Scientist: What is the target?

Colleague: Ribosomal processing cysteine protease Prp from Thermotogaceae, possibly just one domain. The site combines a helical face with neighbouring strands and loops.

Scientist: The target sequence is MIKIVFYTFKGGYSGFKINGHSNFDVKGKDIVCAAISALSQHTAKMLVKHCGARIVARQEGLLEVALNNIDNFSNVVLSEFKESIEDLQSQYPRNISLEVKEDANRHTVVCS

The starting antibody Fv is VH: QVQLKQSGPGLVQPSQSLSITCTVSGFSLNFEKVHWVRQSPGKGLEWLGVIRSTGTTYYNTPFTSRLSINKDNSKSQVFFKMNSLQSNDTAIYYCAREPFTSHGTLDYWGQGTLVTVSA VL: DILLTQSPVILSVSPGERVSFSCRASQSVNEGLHWYQQRTNGSPRLLIKYADELEDGIPSRFSGSGSGTDFTLSINSVESEDIADYYCQQQRGNTVTFGAGTKLELK

Modelled complex:
């Protein structure tokens, strides 16, 4: 199962973490894993390039991205990413787990 | 505790518009989706549409020309509007939450609004 | 569009009996099939999600099974409070559909 956690701070998204394996098919043929990997890497690139996000971790079976600053654009990017994950989860509910967690102890600054 | 509370008129004249407000508590419209479903003796449960956390809407095909769903996240309100009502639109109208933890499900429902379209 | 066909239309059983409800999808929905209970004058209540996962607060006498196109809701010992209509539901893409329902009544 791929576990995806979206972090929130003061009503906005402050980052996300992806961990695990979908177990939909064997490694190398897993279309669920491939779809999540493509969406998450694209989202991470947008956040790093345009929102000053940092990569907390990047390795096989793990991606974690944190925002230093939350703005309207970063919320749009993360909201659309979350909606794309939700669409995949509706088709593959046993392979994808989605959570939203309050990031109360992070040093993320909200700028509006 | 999650709640969805509905308000709006119960009696509607033919060709008039229906408006229902769904006021939510215990969750945020910034993160979760709200669906509209109606129920009638002739058609059972019929899905009408959804407003997603982003504000994007999807409507069931027969209703695309006359249905509008909007929201105000800061007021925790979802607004349902359907135009050109006819007698076969008489039904109980529900708002329901699709939670981010269980996508594709409707885990909490409003109390329903009985809408009668006079013949 | 995915059609959900529920059978039978009405189930009449005695208290304590095991009962099963059938839902058939016109095309595969994988495990994305959910079950609802609706008592007279009540709103629908989520019972089972993703074919076999019991929602919090639902009695353990309820269970679900199936995948793809054929799904079953079961009550292993029917109680009087279980008198209700039961619906299956799926979402694929942006579209939600419901079955027509099965009425459970006691003899």

Colleague: Numbering is sequential along each chain, and binder residues are marked heavy or light. All structures and outcomes here come from prediction and may not reflect real binding.

Scientist: Heavy Phe31 rests against target Thr8, Gly11 and Tyr13, while heavy Ser53 grazes target Glu83. Do heavy Phe31Tyr and Ser53Thr compromise recognition?

Colleague: Yes, predicted recognition is compromised. The mutant has no reliable placement, so contacts cannot explain why.

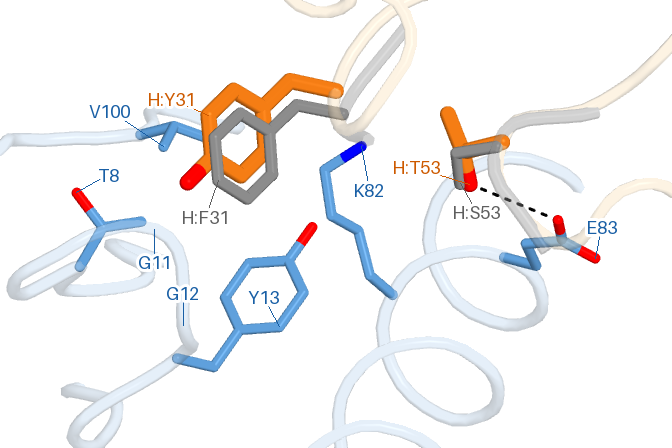
Heavy Phe31Tyr and Ser53Thr near target Tyr13, Lys82 and Glu83, with old side chains gray, new ones orange and target residues blue. Here and below, any dashes link polar atoms that lie close in one sampled model; the text counts only contacts that most of the models share.

Scientist: Heavy Thr54 touches target Ser79, and light Gly32 has no lasting contact. Briefly: heavy Thr54His with light Gly32Leu, and binding?

Colleague: The pair impairs predicted binding and leaves the pose uncertain. Both add bulk, so crowding is possible.

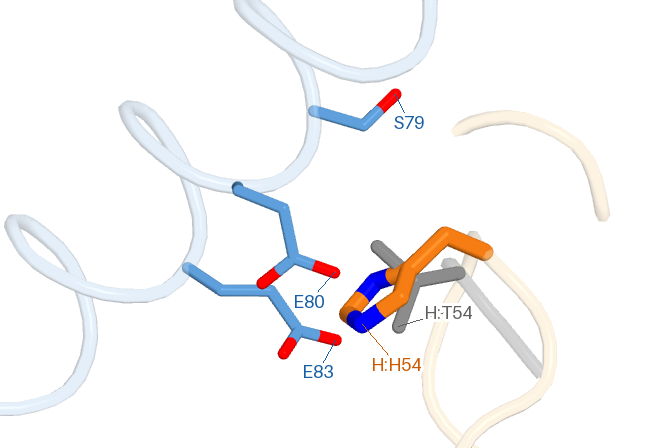
Heavy Thr54His, overlaid on the earlier pose, near target Ser79, Glu80 and Glu83.

Scientist: Heavy Arg52 forms salt bridges with target Glu83 and Asp87. How does binding shift with heavy Arg52Tyr?

Colleague: Downward, in the prediction, with no dependable pose. This acidic patch probably needs the positive charge.

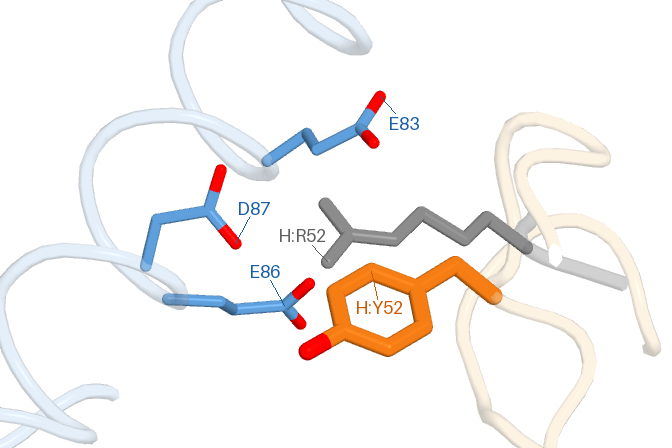
Heavy Arg52Tyr near target Glu83, Glu86 and Asp87.

Scientist: Heavy Thr101 lacks a persistent contact, and light Asn94 brushes target Asp87. Do heavy Thr101Ser and light Asn94Arg make a better or worse binder?

Colleague: A better predicted binder, and the new running best. Heavy Ser101 grazes target Leu98, and light Arg94 forms a salt bridge with target Asp87. That charge pairing plausibly helps, though neither substitution is tested alone.

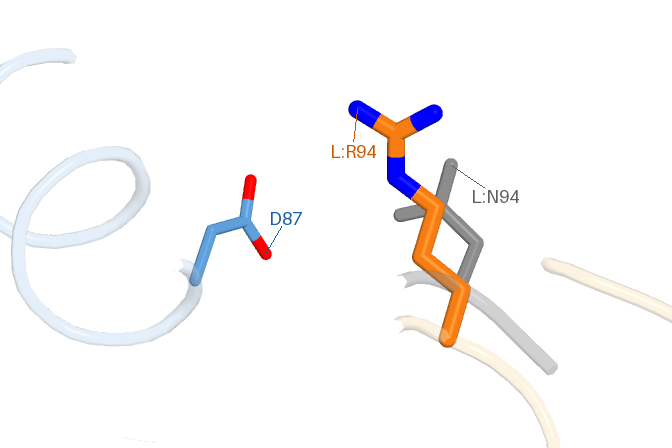
Light Asn94Arg beside target Asp87.

Scientist: Light Asn30 hydrogen-bonds to the backbone of target Gln91. Does light Asn30Leu, with heavy Ser101Tyr at that faint target Leu98 contact, compromise recognition?

Colleague: Yes, severely, in the model, and the placement becomes unreliable. Leucine's side chain cannot make that bond, and tyrosine may be too large.

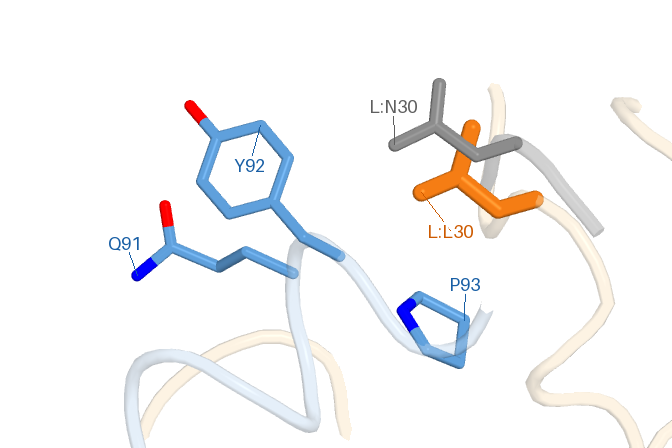
Light Asn30Leu near target Gln91, Tyr92 and Pro93.

Scientist: Light Glu31 lies against target Arg94, and light Gln91 skims target Ser90. Briefly: light Glu31Arg with Gln91Trp?

Colleague: They greatly impair predicted binding, leaving no trustworthy pose. Facing arginines could repel, or tryptophan could crowd the interface.

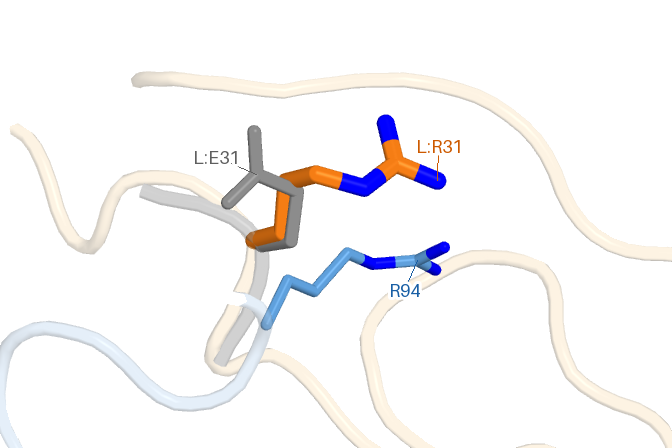
Light Glu31Arg, overlaid on the earlier pose, beside target Arg94.

Scientist: Heavy Glu98 makes no steady contact, while heavy His103 touches target Glu86 and Gln89. How does binding shift with heavy Glu98Asp and His103Tyr?

Colleague: Sharply upward, as modelled, making this the running best. Heavy Tyr103 also reaches target Ser90, while heavy Asp98 stays out of contact. Heavy Lys33 settles against target Glu86, albeit near the like-charged target Lys82, and heavy Arg52 bonds to target Glu83's backbone. The helix may fit more snugly, through either substitution or both.

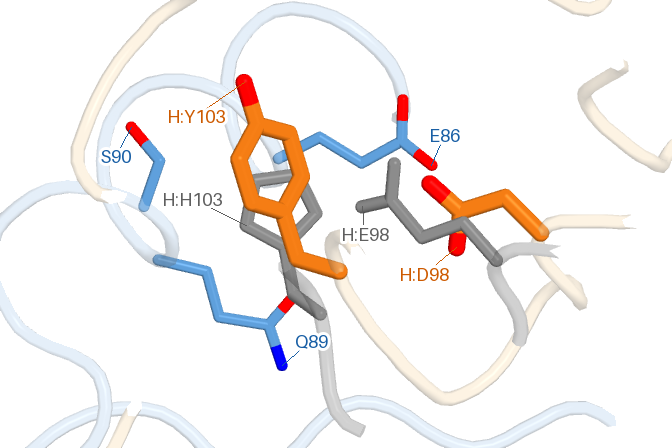
Heavy His103Tyr and Glu98Asp, with target Glu86, Gln89 and Ser90.

Scientist: Heavy Phe100 nestles among target Phe6, Tyr13, Lys82, Leu98, Glu99 and Val100. Light Glu31 now has a salt bridge to target Arg94. Better or worse with heavy Phe100Leu and light Glu31Gln?

Colleague: A much worse predicted binder. Heavy Leu100 keeps only target Lys82 and Val100. Light Gln31 touches target Pro93 and trades the salt bridge for a hydrogen bond. Poorer filling and lost charge could both matter.

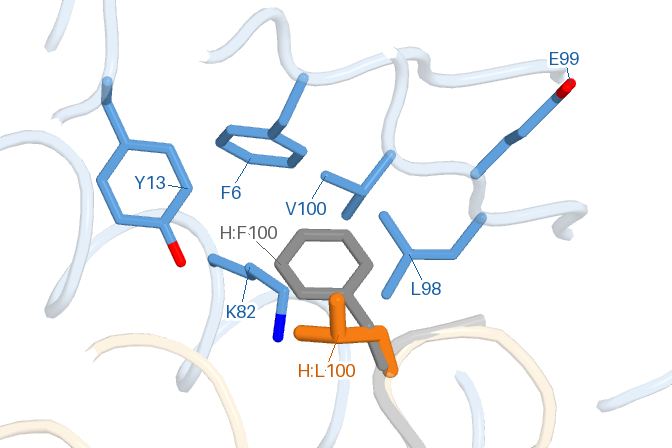
Heavy Phe100Leu amid target Phe6, Tyr13, Lys82 and Val100.

Scientist: Heavy Arg52 now pairs with target Glu83, Glu86 and Asp87. Does heavy Arg52Trp compromise recognition?

Colleague: Yes, predicted recognition suffers badly, and no pose is convincing. Like tyrosine, tryptophan presumably cannot replace the charge.

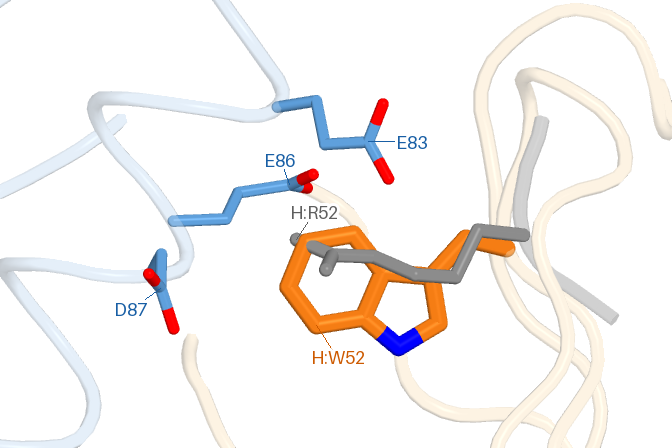
Heavy Arg52Trp near target Glu83, Glu86 and Asp87.

Scientist: Heavy Thr54 touches target Ser79 and hydrogen-bonds to target Glu83. Heavy Ser101 skims target Gln89 and Leu98 through Val100. Briefly: heavy Thr54Tyr with Ser101Thr?

Colleague: They strongly impair predicted binding, and the placement is unresolved. Rings may fit poorly at heavy 54, though neither histidine nor tyrosine comes alone.

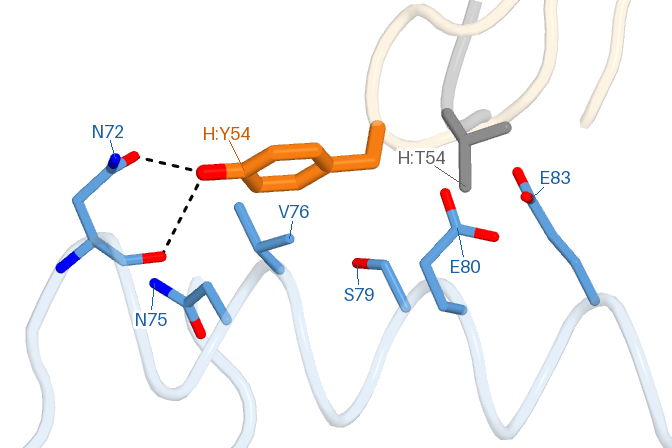
Heavy Thr54Tyr near target Val76, Ser79, Glu80 and Glu83.

Scientist: Heavy Phe31 covers target Thr8 and Gly11 through Tyr13, and heavy Phe100 retains its cluster. How does binding shift with heavy Phe31Thr and Phe100Tyr?

Colleague: Steeply downward, the model suggests. Heavy Thr31 makes only a backbone hydrogen bond to target Lys82. Heavy Tyr100 bonds to target Val100's backbone but leaves target Phe6, Tyr13 and Lys82. The polar contacts apparently cannot repay the lost packing.

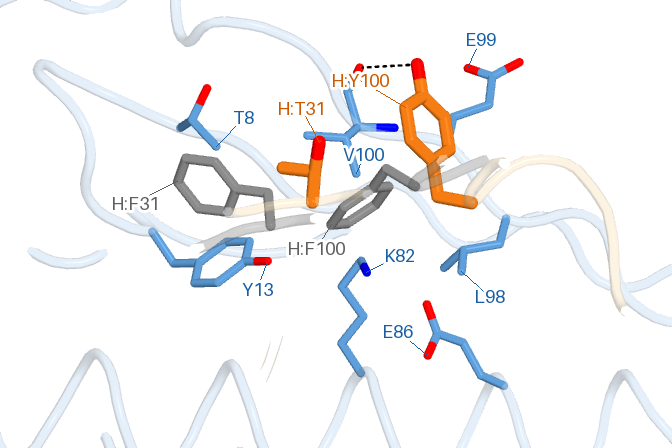
Heavy Phe100Tyr and Phe31Thr near target Tyr13, Lys82 and Val100.

Scientist: Heavy Tyr103 lies along target Glu86, Gln89 and Ser90. Better or worse with heavy Tyr103Ile?

Colleague: A better predicted binder, and the new running best. Isoleucine keeps those neighbours, so a ring seems unnecessary. Heavy Ser101 gains a backbone bond with target Gln89, and light Arg94 regains its bridge to target Asp87. However, the bridges from heavy Arg52 to target Glu83 and light Glu31 to target Arg94 disappear. The compact side chain may let the loop settle better.

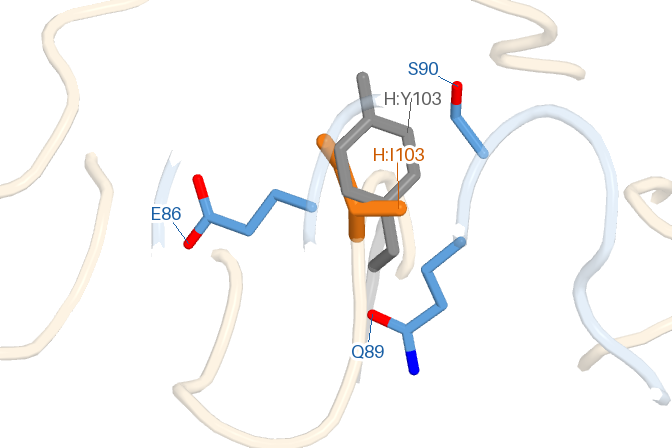
Heavy Tyr103Ile beside target Glu86, Gln89 and Ser90.

Scientist: Heavy Phe31 still covers its patch, and light Glu31 touches target Arg94. Do heavy Phe31Gly and light Glu31Asp compromise recognition?

Colleague: Yes, predicted recognition falls steeply. Neither new residue holds a contact, and heavy Thr56 loses target Glu83. Glycine offers no side chain to pack, and aspartate may be too short.

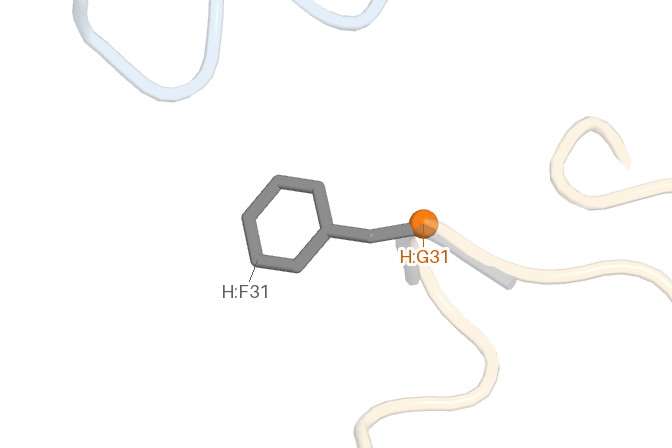
Heavy Phe31Gly, with the old binder overlaid on the new pose and no target residue near enough to draw.

Scientist: Heavy Phe100 still sits by target Phe6, Tyr13 and Val100, and light Gly32 grazes target Pro93. Briefly: heavy Phe100Met with light Gly32Tyr?

Colleague: They greatly impair predicted binding. The pose shifts, putting heavy Met100 on target Gly11 through Tyr13 as heavy Phe31 leaves its patch. Light Tyr32 hydrogen-bonds to target Gln89 and the target Leu98 backbone. Either substitution could drive the displacement.

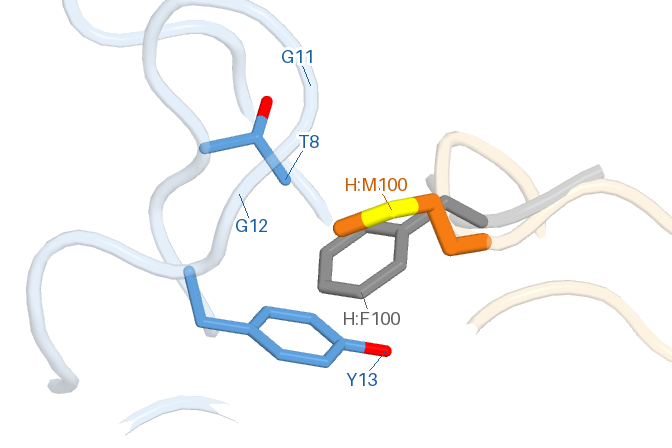
Heavy Phe100Met near target Thr8, Gly11, Gly12 and Tyr13, with the old binder overlaid on the new pose.

Scientist: Light Glu53 just reaches target Arg94. How does binding shift with light Glu53Leu plus heavy Phe31Val, at the target Tyr13 patch?

Colleague: Far downward, in the prediction. Light Leu53 loses contact. Heavy Val31 touches target Val100 and makes a backbone bond to target Lys82, but abandons the patch, perhaps being too small to span it.

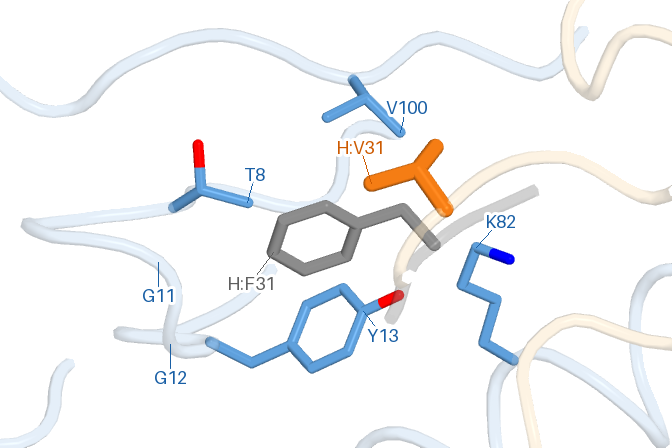
Heavy Phe31Val near target Thr8, Tyr13, Lys82 and Val100.

Scientist: Heavy Arg52 now bridges target Glu86 and Asp87 and touches target Glu83. Better or worse with heavy Arg52Lys?

Colleague: A much worse predicted binder. Lysine keeps target Glu83 and Glu86 but loses target Asp87. Charge alone seems insufficient, since arginine's broad, forked tip can engage neighbouring acids together.

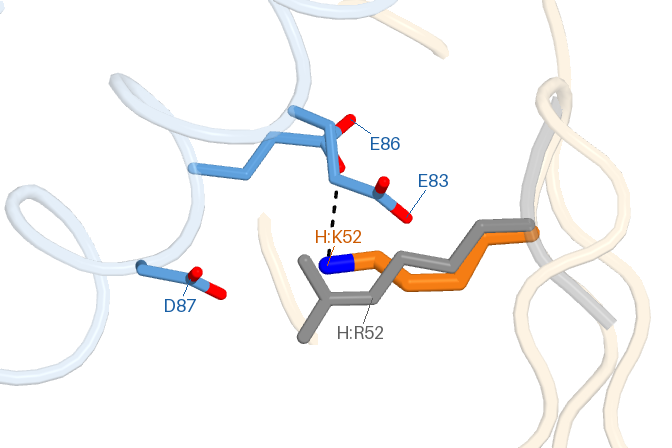
Heavy Arg52Lys near target Glu83, Glu86 and Asp87.

Scientist: Which design is best overall?

Colleague: The one carrying heavy Glu98Asp, Thr101Ser and His103Ile with light Asn94Arg. Its predicted binding is far better than the start's, with a confidently modelled interface.

Its sequence is VH: QVQLKQSGPGLVQPSQSLSITCTVSGFSLNFEKVHWVRQSPGKGLEWLGVIRSTGTTYYNTPFTSRLSINKDNSKSQVFFKMNSLQSNDTAIYYCARDPFSSIGTLDYWGQGTLVTVSA VL: DILLTQSPVILSVSPGERVSFSCRASQSVNEGLHWYQQRTNGSPRLLIKYADELEDGIPSRFSGSGSGTDFTLSINSVESEDIADYYCQQQRGRTVTFGAGTKLELK

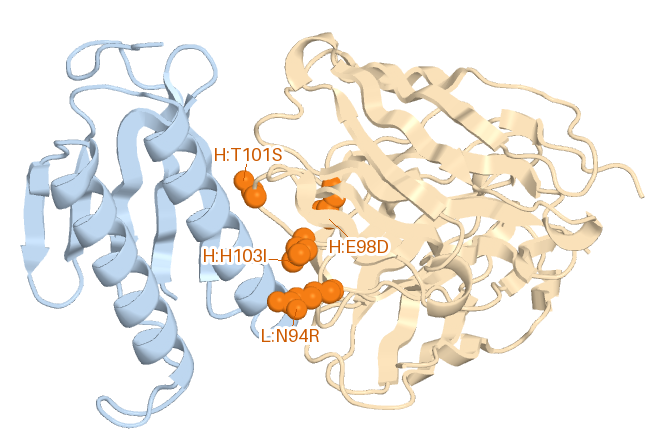
The final complex, with target pale blue, binder pale orange and changed side chains as orange spheres.

Scientist: What does this target want from a binder?

Colleague: The predictions favor positive charge against the acidic helix: heavy Arg52 above all, with heavy Lys33 at target Glu86 and light Arg94 at target Asp87. They favor phenylalanines at heavy 31 and 100 around target Tyr13, and isoleucine over tyrosine at heavy 103. Small polar heavy Thr54, Thr56 and Ser101 supply hydrogen bonds, as does light Asn30, while acidic light Glu31 and Asp52 face target Arg94.

They argue against putting lysine or aromatics at heavy 52. Less certainly, because those substitutions come in pairs, they discourage replacing either phenylalanine or light Glu31, or adding bulk at heavy 54, heavy 101 or light 32.